The target is an XRE family transcriptional regulator from Bacillota.

Target sequence: MRNNLRNVRIEKGFKDVEELAGLLGISASYYYKIEQGKRTPSINLAKNIADELDHTVDELFFNNKLDVSSRCQGQSITKEVI

Starting antibody Fv, numbered sequentially along each chain (binder residues are marked HC for heavy chain or LC for light chain, and unmarked residues are the target's): VH: QVQLVQSGAEVKKPGSSVKVSCKSSGGSIRSVRTSWVRQAPGQGLDWMGGIQPLFGAIAYAQKFQGRVTISADIFSNTAYMELNSLTSEDTAVYFCARESDGDEPSALAVWGQGTTVTVSS VL: QSALTQPPAVSGTPGQRVTISCSGSDSNDDLDFVNWYQQFPGTAPKLLIYSDNKRSSVVPDRFSGSKSGTSASLAISGLQSEDEAEYYCAADVGEDEEEVFGGGTQLTVL

Structure prediction before any mutation:
Amino acid sequence: MRNNLRNVRIEKGFKDVEELAGLLGISASYYYKIEQGKRTPSINLAKNIADELDHTVDELFFNNKLDVSSRCQGQSITKEVI
Amino acid sequence: QVQLVQSGAEVKKPGSSVKVSCKSSGGSIRSVRTSWVRQAPGQGLDWMGGIQPLFGAIAYAQKFQGRVTISADIFSNTAYMELNSLTSEDTAVYFCARESDGDEPSALAVWGQGTTVTVSS
Amino acid sequence: QSALTQPPAVSGTPGQRVTISCSGSDSNDDLDFVNWYQQFPGTAPKLLIYSDNKRSSVVPDRFSGSKSGTSASLAISGLQSEDEAEYYCAADVGEDEEEVFGGGTQLTVL
């Protein structure tokens, strides 16, 4: 669950995801899967979501200044500092 | 212009493992999904799994779960696929393919040349 | 068996219009983000159509995609002998990021 994304969507008045999904050009089902963490958007879709919600991609999809070591199958991905 | 160049053909014995590389030039792999697709002789396309490093997203097709490992080295801009416990049924051409930068949705716009893996005793 | 069903073969004559279907097998859910790929023998697949109906770069406008509910279609008008190839649909119909290809359709130009 991407809680920041969900909370901002509700705060911006999109209680029904169909309106937001329509603005994004995707199905409500696909949007819900993104919000649930079951789908990963492309960077352009992530930017479009952020623009519609008047937030940054970082605010919606990434927790702030987290010191997190992430590994993609034998590789280290350095944490991001905000 | 994004290009994907894969490592060369391999001949393997049953029970061994293979690791295929996929180097991207002309665009970073960090923010796009890179997928691995195989094709056995005379057969269709078979999606094996994919990785999107920015989000830390890795997915595997259920039939390969437990045998396949997909990874990426962002600094060398190279994706990898390793398949373990090989049998003759794993003889195939293995492709890497990726999204173009910024396109929606996850269409495989760029393909590597393919890597032939032959498993024989 | 794939969750996306394609006819194994279709044929046509030069100048005709042919269609290749792609159907979800087990769901009332609409297909999302249908892509179409063309593959010639001995080569890698090439993206033709993405996002249901958008042509990839340098793809002629005689190739078109459409989607209706749980099914999708690739149409090729003005059929040419160089269109003889294998065609695959793909869609996001799996769980948890899983991509699915259809079984493929061999197009023969008679």

Binding was never measured; all structures and outcomes here are computed predictions.

The first trial combined HC Q52Y and LC F33Y. HC Q52 had grazed P41, and LC F33 had rested against I26 and Y30. At first pass, the pair seemed to help predicted binding, and both were kept. In a shifted pose, HC Y52 packed against T40 and S42 and hydrogen-bonded to the I43 backbone, while LC Y33 stayed on Y30 and bonded to the S27 backbone. Tyrosine offers both a ring and a hydroxyl, which may have suited these partly polar surfaces, though neither mutation was tested alone.

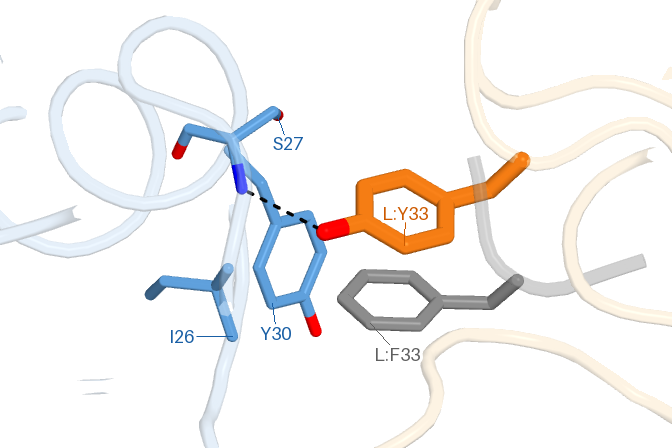
LC F33Y beside I26, S27 and Y30, with the old side chain gray, the new one orange and target residues blue. Each close-up shows one of several predicted models, with close polar atoms joined by dashes; the text follows the consensus of the predictions, so the two can differ.

Trial 2 made HC D101I, replacing an aspartate that only brushed N44. The variant was expected to bind more tightly than the best design so far, and it was carried forward. The isoleucine also only brushed N44, although LC E95 gained a backbone hydrogen bond to R39. The local contacts did not explain the gain.

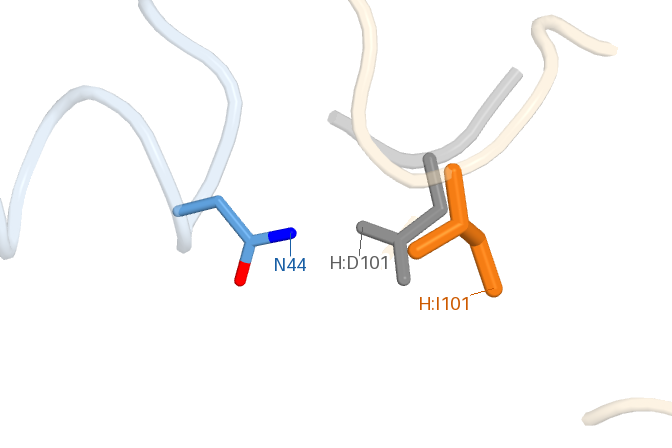
HC D101I next to N44.

Trial 3 tested HC D103N, where the aspartate had lightly touched S42. Here the mutation kept predicted binding steady and was set aside. The asparagine hydrogen-bonded to N48 and the L24 backbone and lay against L45, while LC D92 lost its packing on Y30. An amide can donate hydrogen bonds as a carboxylate cannot, but the new bonds brought no net benefit.

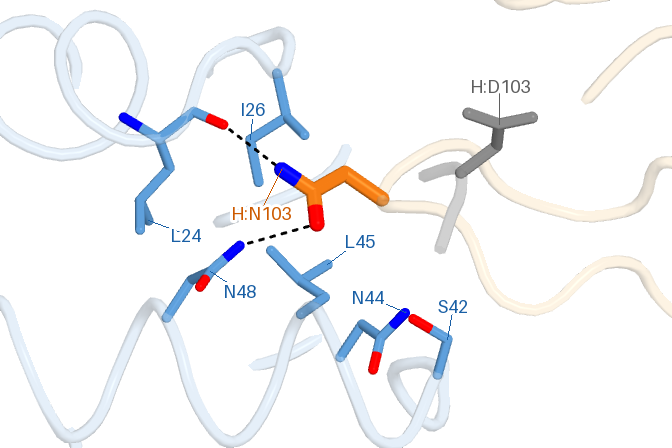
HC D103N among L24, S42, N44, L45 and N48, with the old binder laid onto the new pose.

Trial 4 brought together HC L54F, HC E104F and HC P105D. HC L54 had packed against I43, HC E104 had skimmed I26 and S42, and HC P105 had sat on Y30. Built from the best design so far, the variant was modelled as neither stronger nor weaker and was not kept. HC F54 reached F62 as well as I43, and HC F104 met I26 and L45, but HC D105 made no lasting contact. The added hydrophobic packing may have been offset by the loss at Y30.

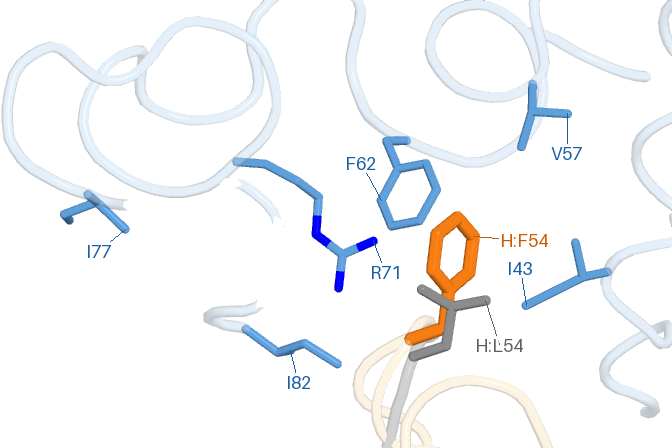
HC L54F with I43, V57, F62 and nearby target residues.

Trial 5 applied HC R33S, LC Y33R and LC D92G. HC R33 had bonded to the T40 backbone, and LC Y33 had engaged S27 and Y30. LC D92 had touched Y30 and formed salt bridges with K33 and R39. The predicted effect on binding was a reduction, so the set was dropped. HC S33 lost contact, LC R33 retained only Y30, and LC G92 hardly reached R39. Removing several polar links together was the likely cause.

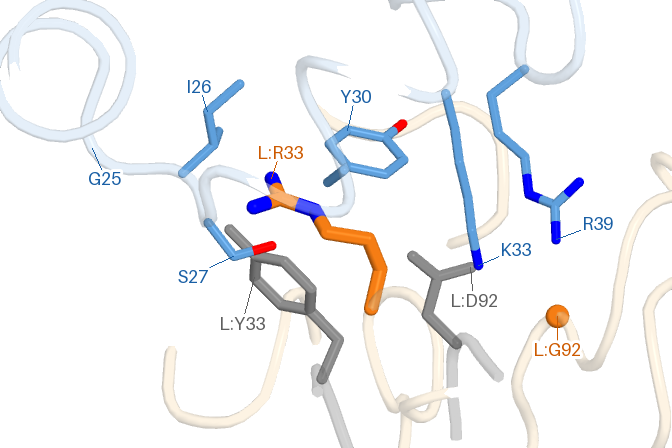
LC Y33R and LC D92G near S27, Y30, K33 and R39.

Trial 6 paired HC P105R with LC E98D. The proline had packed against Y30, and the glutamate had just reached R39. A quick look at the prediction suggested that the pair hurt binding badly, and it was discarded. HC R105 still lay on Y30, LC D98 had no stable partner, and LC Y33 lost its packing on S27. These modest changes did not explain so large a drop, though an extra positive charge near K33 and R39 may have been unfavorable.

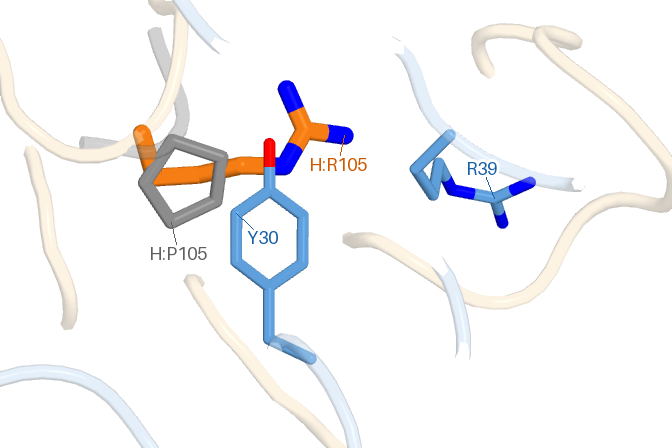
HC P105R with Y30 and R39.

Trial 7 introduced HC G56F, LC D92W and LC G94S. HC G56 had made no regular contact, LC D92 had bridged K33 and R39, and the LC G94 backbone had bonded to R39. One would have expected this variant to bind far more weakly than the best design so far, and it was not kept. HC F56 found no partner, LC W92 only packed against R39, and LC S94 lost contact. Besides the lost salt bridges, replacing two glycines may have strained the loops.

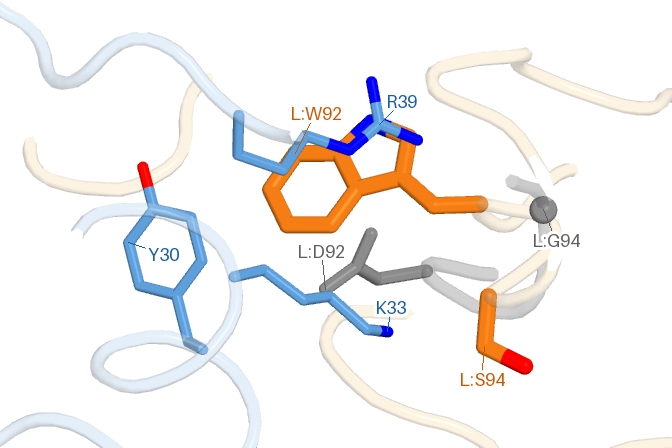
LC D92W and LC G94S beside Y30, K33 and R39.

Trial 8 made LC D92L alone, at the aspartate that touched Y30 and paired with K33 and R39. Here the mutation lowered predicted binding and was left out. The leucine packed against Y30 and R39 and made a backbone hydrogen bond to R39, but both salt bridges were gone. In this background, packing apparently could not replace the charge pairing.

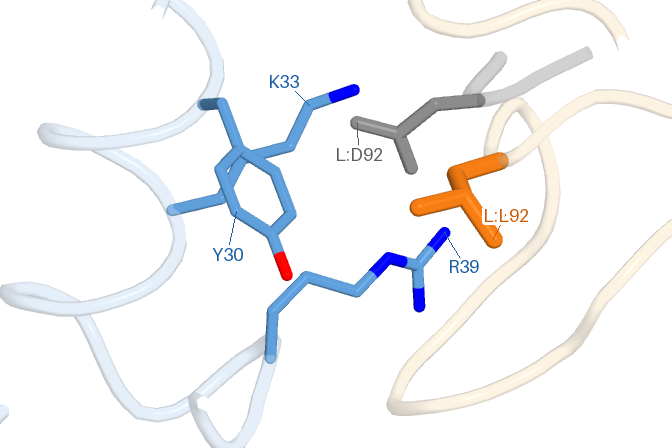
LC D92L with Y30, K33 and R39.

Trial 9 combined HC R33A, HC L54F, LC Y33F and LC D92L. The old residues had contacted, respectively, the T40 backbone, I43, S27 with Y30, and Y30 with K33 and R39. Derived from the best design so far, the variant was the weaker predicted binder and was dropped. HC F54 spread across I43, V57 and F62, and LC D32 picked up a salt bridge with K33. However, HC A33 and LC F33 lacked their predecessors' hydrogen bonds, and LC L92 touched only R39. The polar losses probably outweighed the gains.

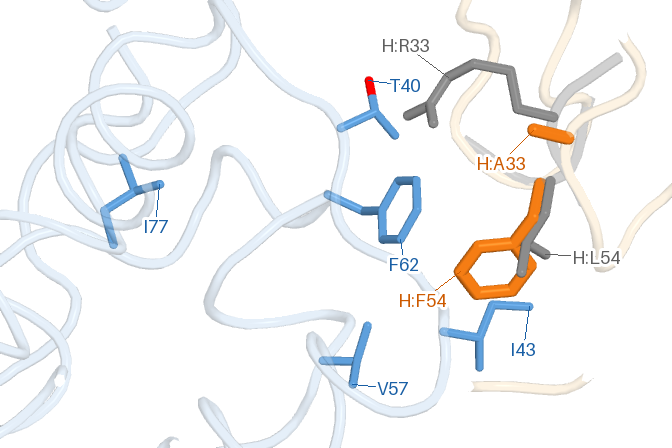
HC L54F and HC R33A near T40, I43, V57 and F62.

Trial 10 tested LC D96S with LC E97D. LC D96 had grazed K38 and R39, while LC E97 had packed against R39 and hydrogen-bonded to K38 and T40. The computed effect was a reduction in binding, and neither was retained. LC S96 still grazed the same residues, and LC D97 preserved the hydrogen bonds, so the contacts gave no clear reason. Losing a negative charge beside two basic residues may have contributed.

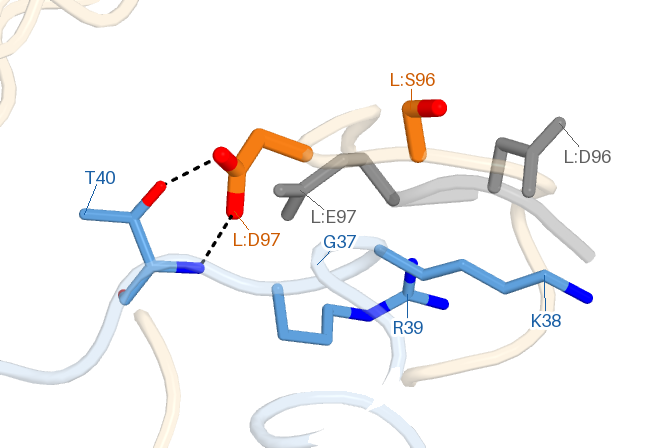
LC E97D and LC D96S along G37, K38, R39 and T40.

Trial 11 joined HC L54F, HC D103N, LC D92L and LC E95D. HC L54 had rested on I43, HC D103 had brushed S42, LC D92 had paired with K33 and R39, and the LC E95 backbone had bonded to R39. On a first reading, the set seemed to help predicted binding, and all four were carried forward. HC F54 added F62, and HC N103 bonded to L24, N44 and N48. LC L92 packed against Y30 and R39, while LC D95 just touched K38. Since HC D103N alone had been neutral and LC D92L alone harmful, the gain apparently depended on the combination or on the other two mutations.

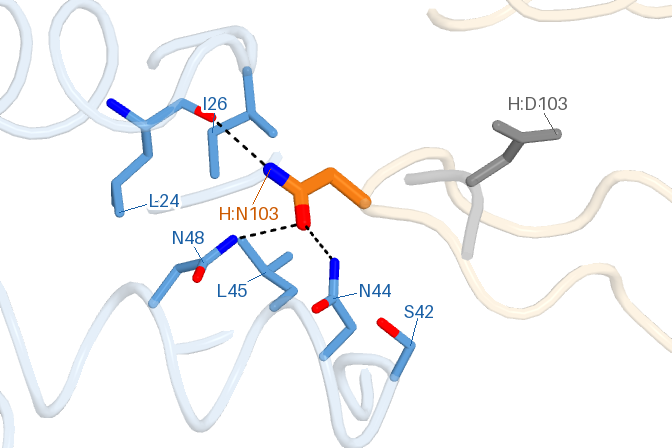
HC D103N with L24, S42, N44, L45 and N48.

Trial 12 paired HC E104I with LC E97D. HC E104 had no consistent partner, whereas LC E97 had lain along K38, R39 and T40. The variant was expected to bind about as tightly as the best design so far, which stayed in place. The pose moved, HC I104 met I26, and LC D97 held R39 and T40 but released K38. LC D32 traded its hydrogen bond to S27 for salt bridges with K33 and R39. Gains and losses seemed to cancel.

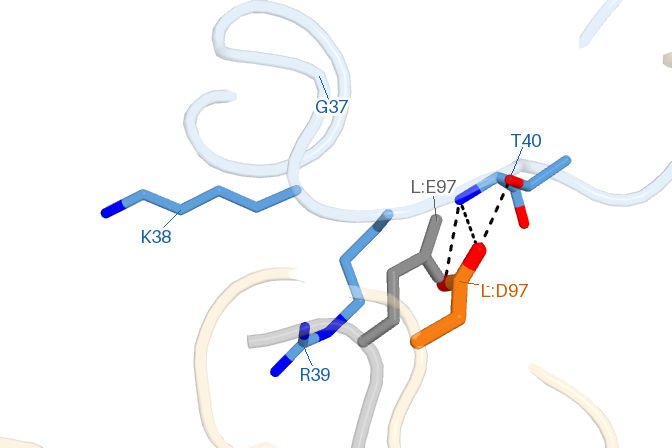
LC E97D beside K38, R39 and T40.

Trial 13 made HC P105L and LC E97D, where the proline had covered Y30 and the glutamate had contacted K38, R39 and T40. Here predicted binding held steady, and the pair was set aside. The pose shifted, with HC L105 taking over on Y30 and LC D97 losing K38. LC D32 again gained both salt bridges, perhaps offset by the hydrogen bonds that HC G102 and HC N103 lost.

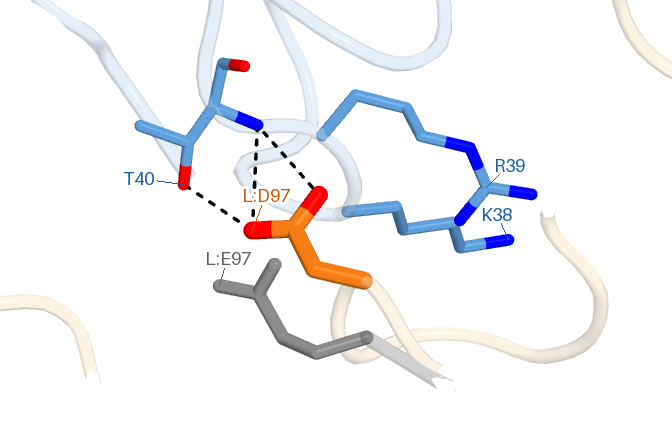
LC E97D with K38, R39 and T40, with the old binder laid onto the new pose.

Trial 14 combined HC E104I and LC D96S. HC E104 had lacked a regular contact, and LC D96 had skimmed K38. Made from the best design so far, this variant was modelled as the weaker binder and was dropped. HC I104 found no partner. LC S96 gained a backbone hydrogen bond to R39, but LC E97 lost K38 and LC L92 lost Y30. The light chain's fit along this basic stretch may have loosened.

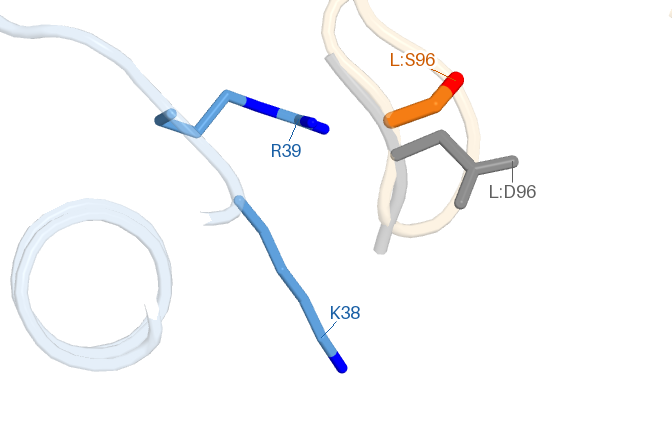
LC D96S next to K38 and R39.

Trial 15 applied HC S106P, LC D96S and LC E97D. HC S106 had made no lasting contact, LC D96 had grazed K38, and LC E97 had engaged K38, R39 and T40. The predicted effect on binding was neutral, and the set was not kept. In a shifted pose, HC P106 brushed Y30, LC S96 bonded to R39 through its backbone, and LC D97 held R39 and T40. New hydrogen bonds from HC E104 to Y30 and S42 may have balanced the packing that HC F55 lost at S42, I43 and A46.

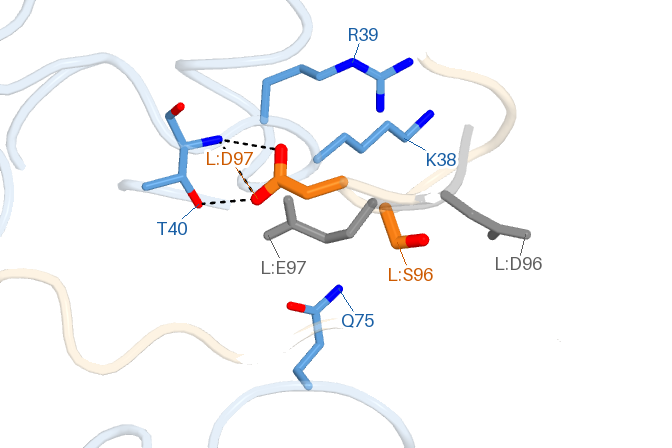
LC E97D and LC D96S near K38, R39 and T40, with the old binder laid onto the new pose.

Trial 16 introduced HC A57K, HC E104I and HC P105L. HC A57 had packed against T40, HC E104 had no stable contact, and HC P105 had sat on Y30. At first pass, the three seemed to help predicted binding, and all were kept. The pose shifted, leaving HC K57 only grazing T40. HC I104 packed against N44 and L45, HC L105 covered I26 and Y30, and the loop's backbone made new hydrogen bonds to S42 and N44. Neither loop mutation had brought a gain in earlier pairings, so the two hydrophobic side chains may have seated the loop together, though a role for HC K57 was not excluded.

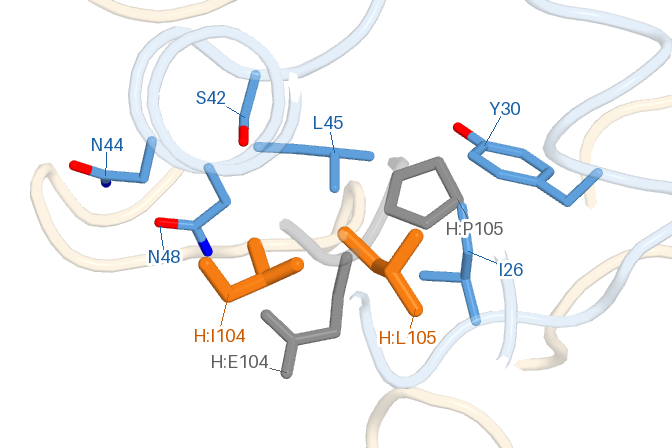
HC E104I and HC P105L among I26, Y30, S42, N44 and L45, with the old binder laid onto the new pose.

Trial 17 paired HC Y52F with LC E97D. HC Y52 had packed against T40, S42 and I43 and bonded to the I43 backbone, while LC E97 had held R39 and T40. One would have expected the variant to bind more tightly than the best design so far, and it was adopted. HC F52 kept the packing without the hydrogen bond, LC D97 kept the glutamate's contacts, and the HC G102 backbone gained a bond to N44. The ring therefore seemed to matter more than the hydroxyl at HC 52, but the gain could not be assigned to either mutation.

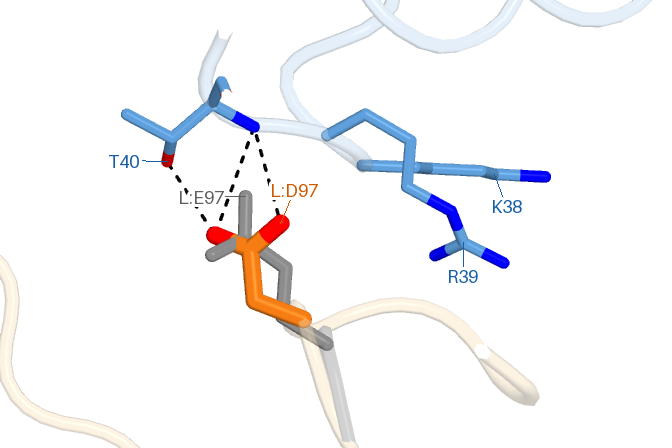
LC E97D with K38, R39 and T40.

That variant was the best overall, with a confidently modelled interface and far better predicted binding than the start. It carried HC Q52F, L54F, A57K, D101I, D103N, E104I and P105L, together with LC F33Y, D92L, E95D and E97D.

Final sequence: VH: QVQLVQSGAEVKKPGSSVKVSCKSSGGSIRSVRTSWVRQAPGQGLDWMGGIFPFFGKIAYAQKFQGRVTISADIFSNTAYMELNSLTSEDTAVYFCARESIGNILSALAVWGQGTTVTVSS VL: QSALTQPPAVSGTPGQRVTISCSGSDSNDDLDYVNWYQQFPGTAPKLLIYSDNKRSSVVPDRFSGSKSGTSASLAISGLQSEDEAEYYCAALVGDDDEEVFGGGTQLTVL

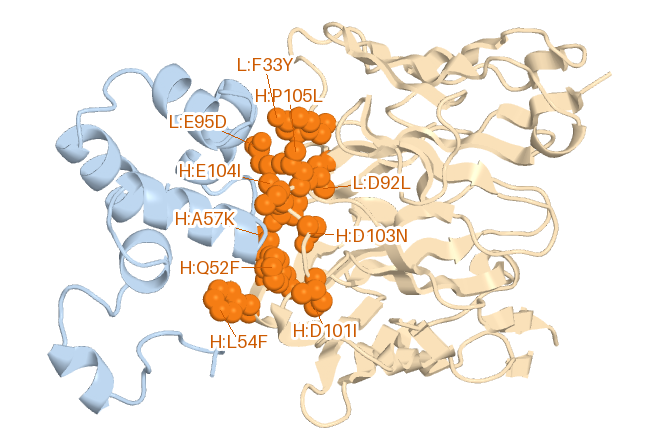
The whole final complex, with the target pale blue, the binder pale orange and side chains that differ from the start as orange spheres.

The predictions favored aromatic side chains at HC 52, 54 and 55, covering T40 through I43 and the hydrophobic V57, F61 and F62. They favored backbone hydrogen bonds from HC 101 through 104 to S42 and N44, with aliphatic side chains at HC 104 and 105 against L45 and Y30. LC Y33 supplied a ring for Y30 and a hydrogen bond to S27, and HC R33 held the T40 backbone. The basic K33, K38 and R39 were best met by acidic residues, here LC D32 and LC D95, with LC D97 bonding to T40. Leucine at LC 92 succeeded only in combination, and LC D32 ultimately made the salt bridges it had given up.

The predictions argued against removing acidic residues near that basic stretch without compensation, and against stripping several polar links at once. The largest predicted losses came from one set that put arginine at HC 105 and another that replaced the glycines at HC 56 and LC 94 while placing tryptophan at LC 92, although none of those mutations was tested alone.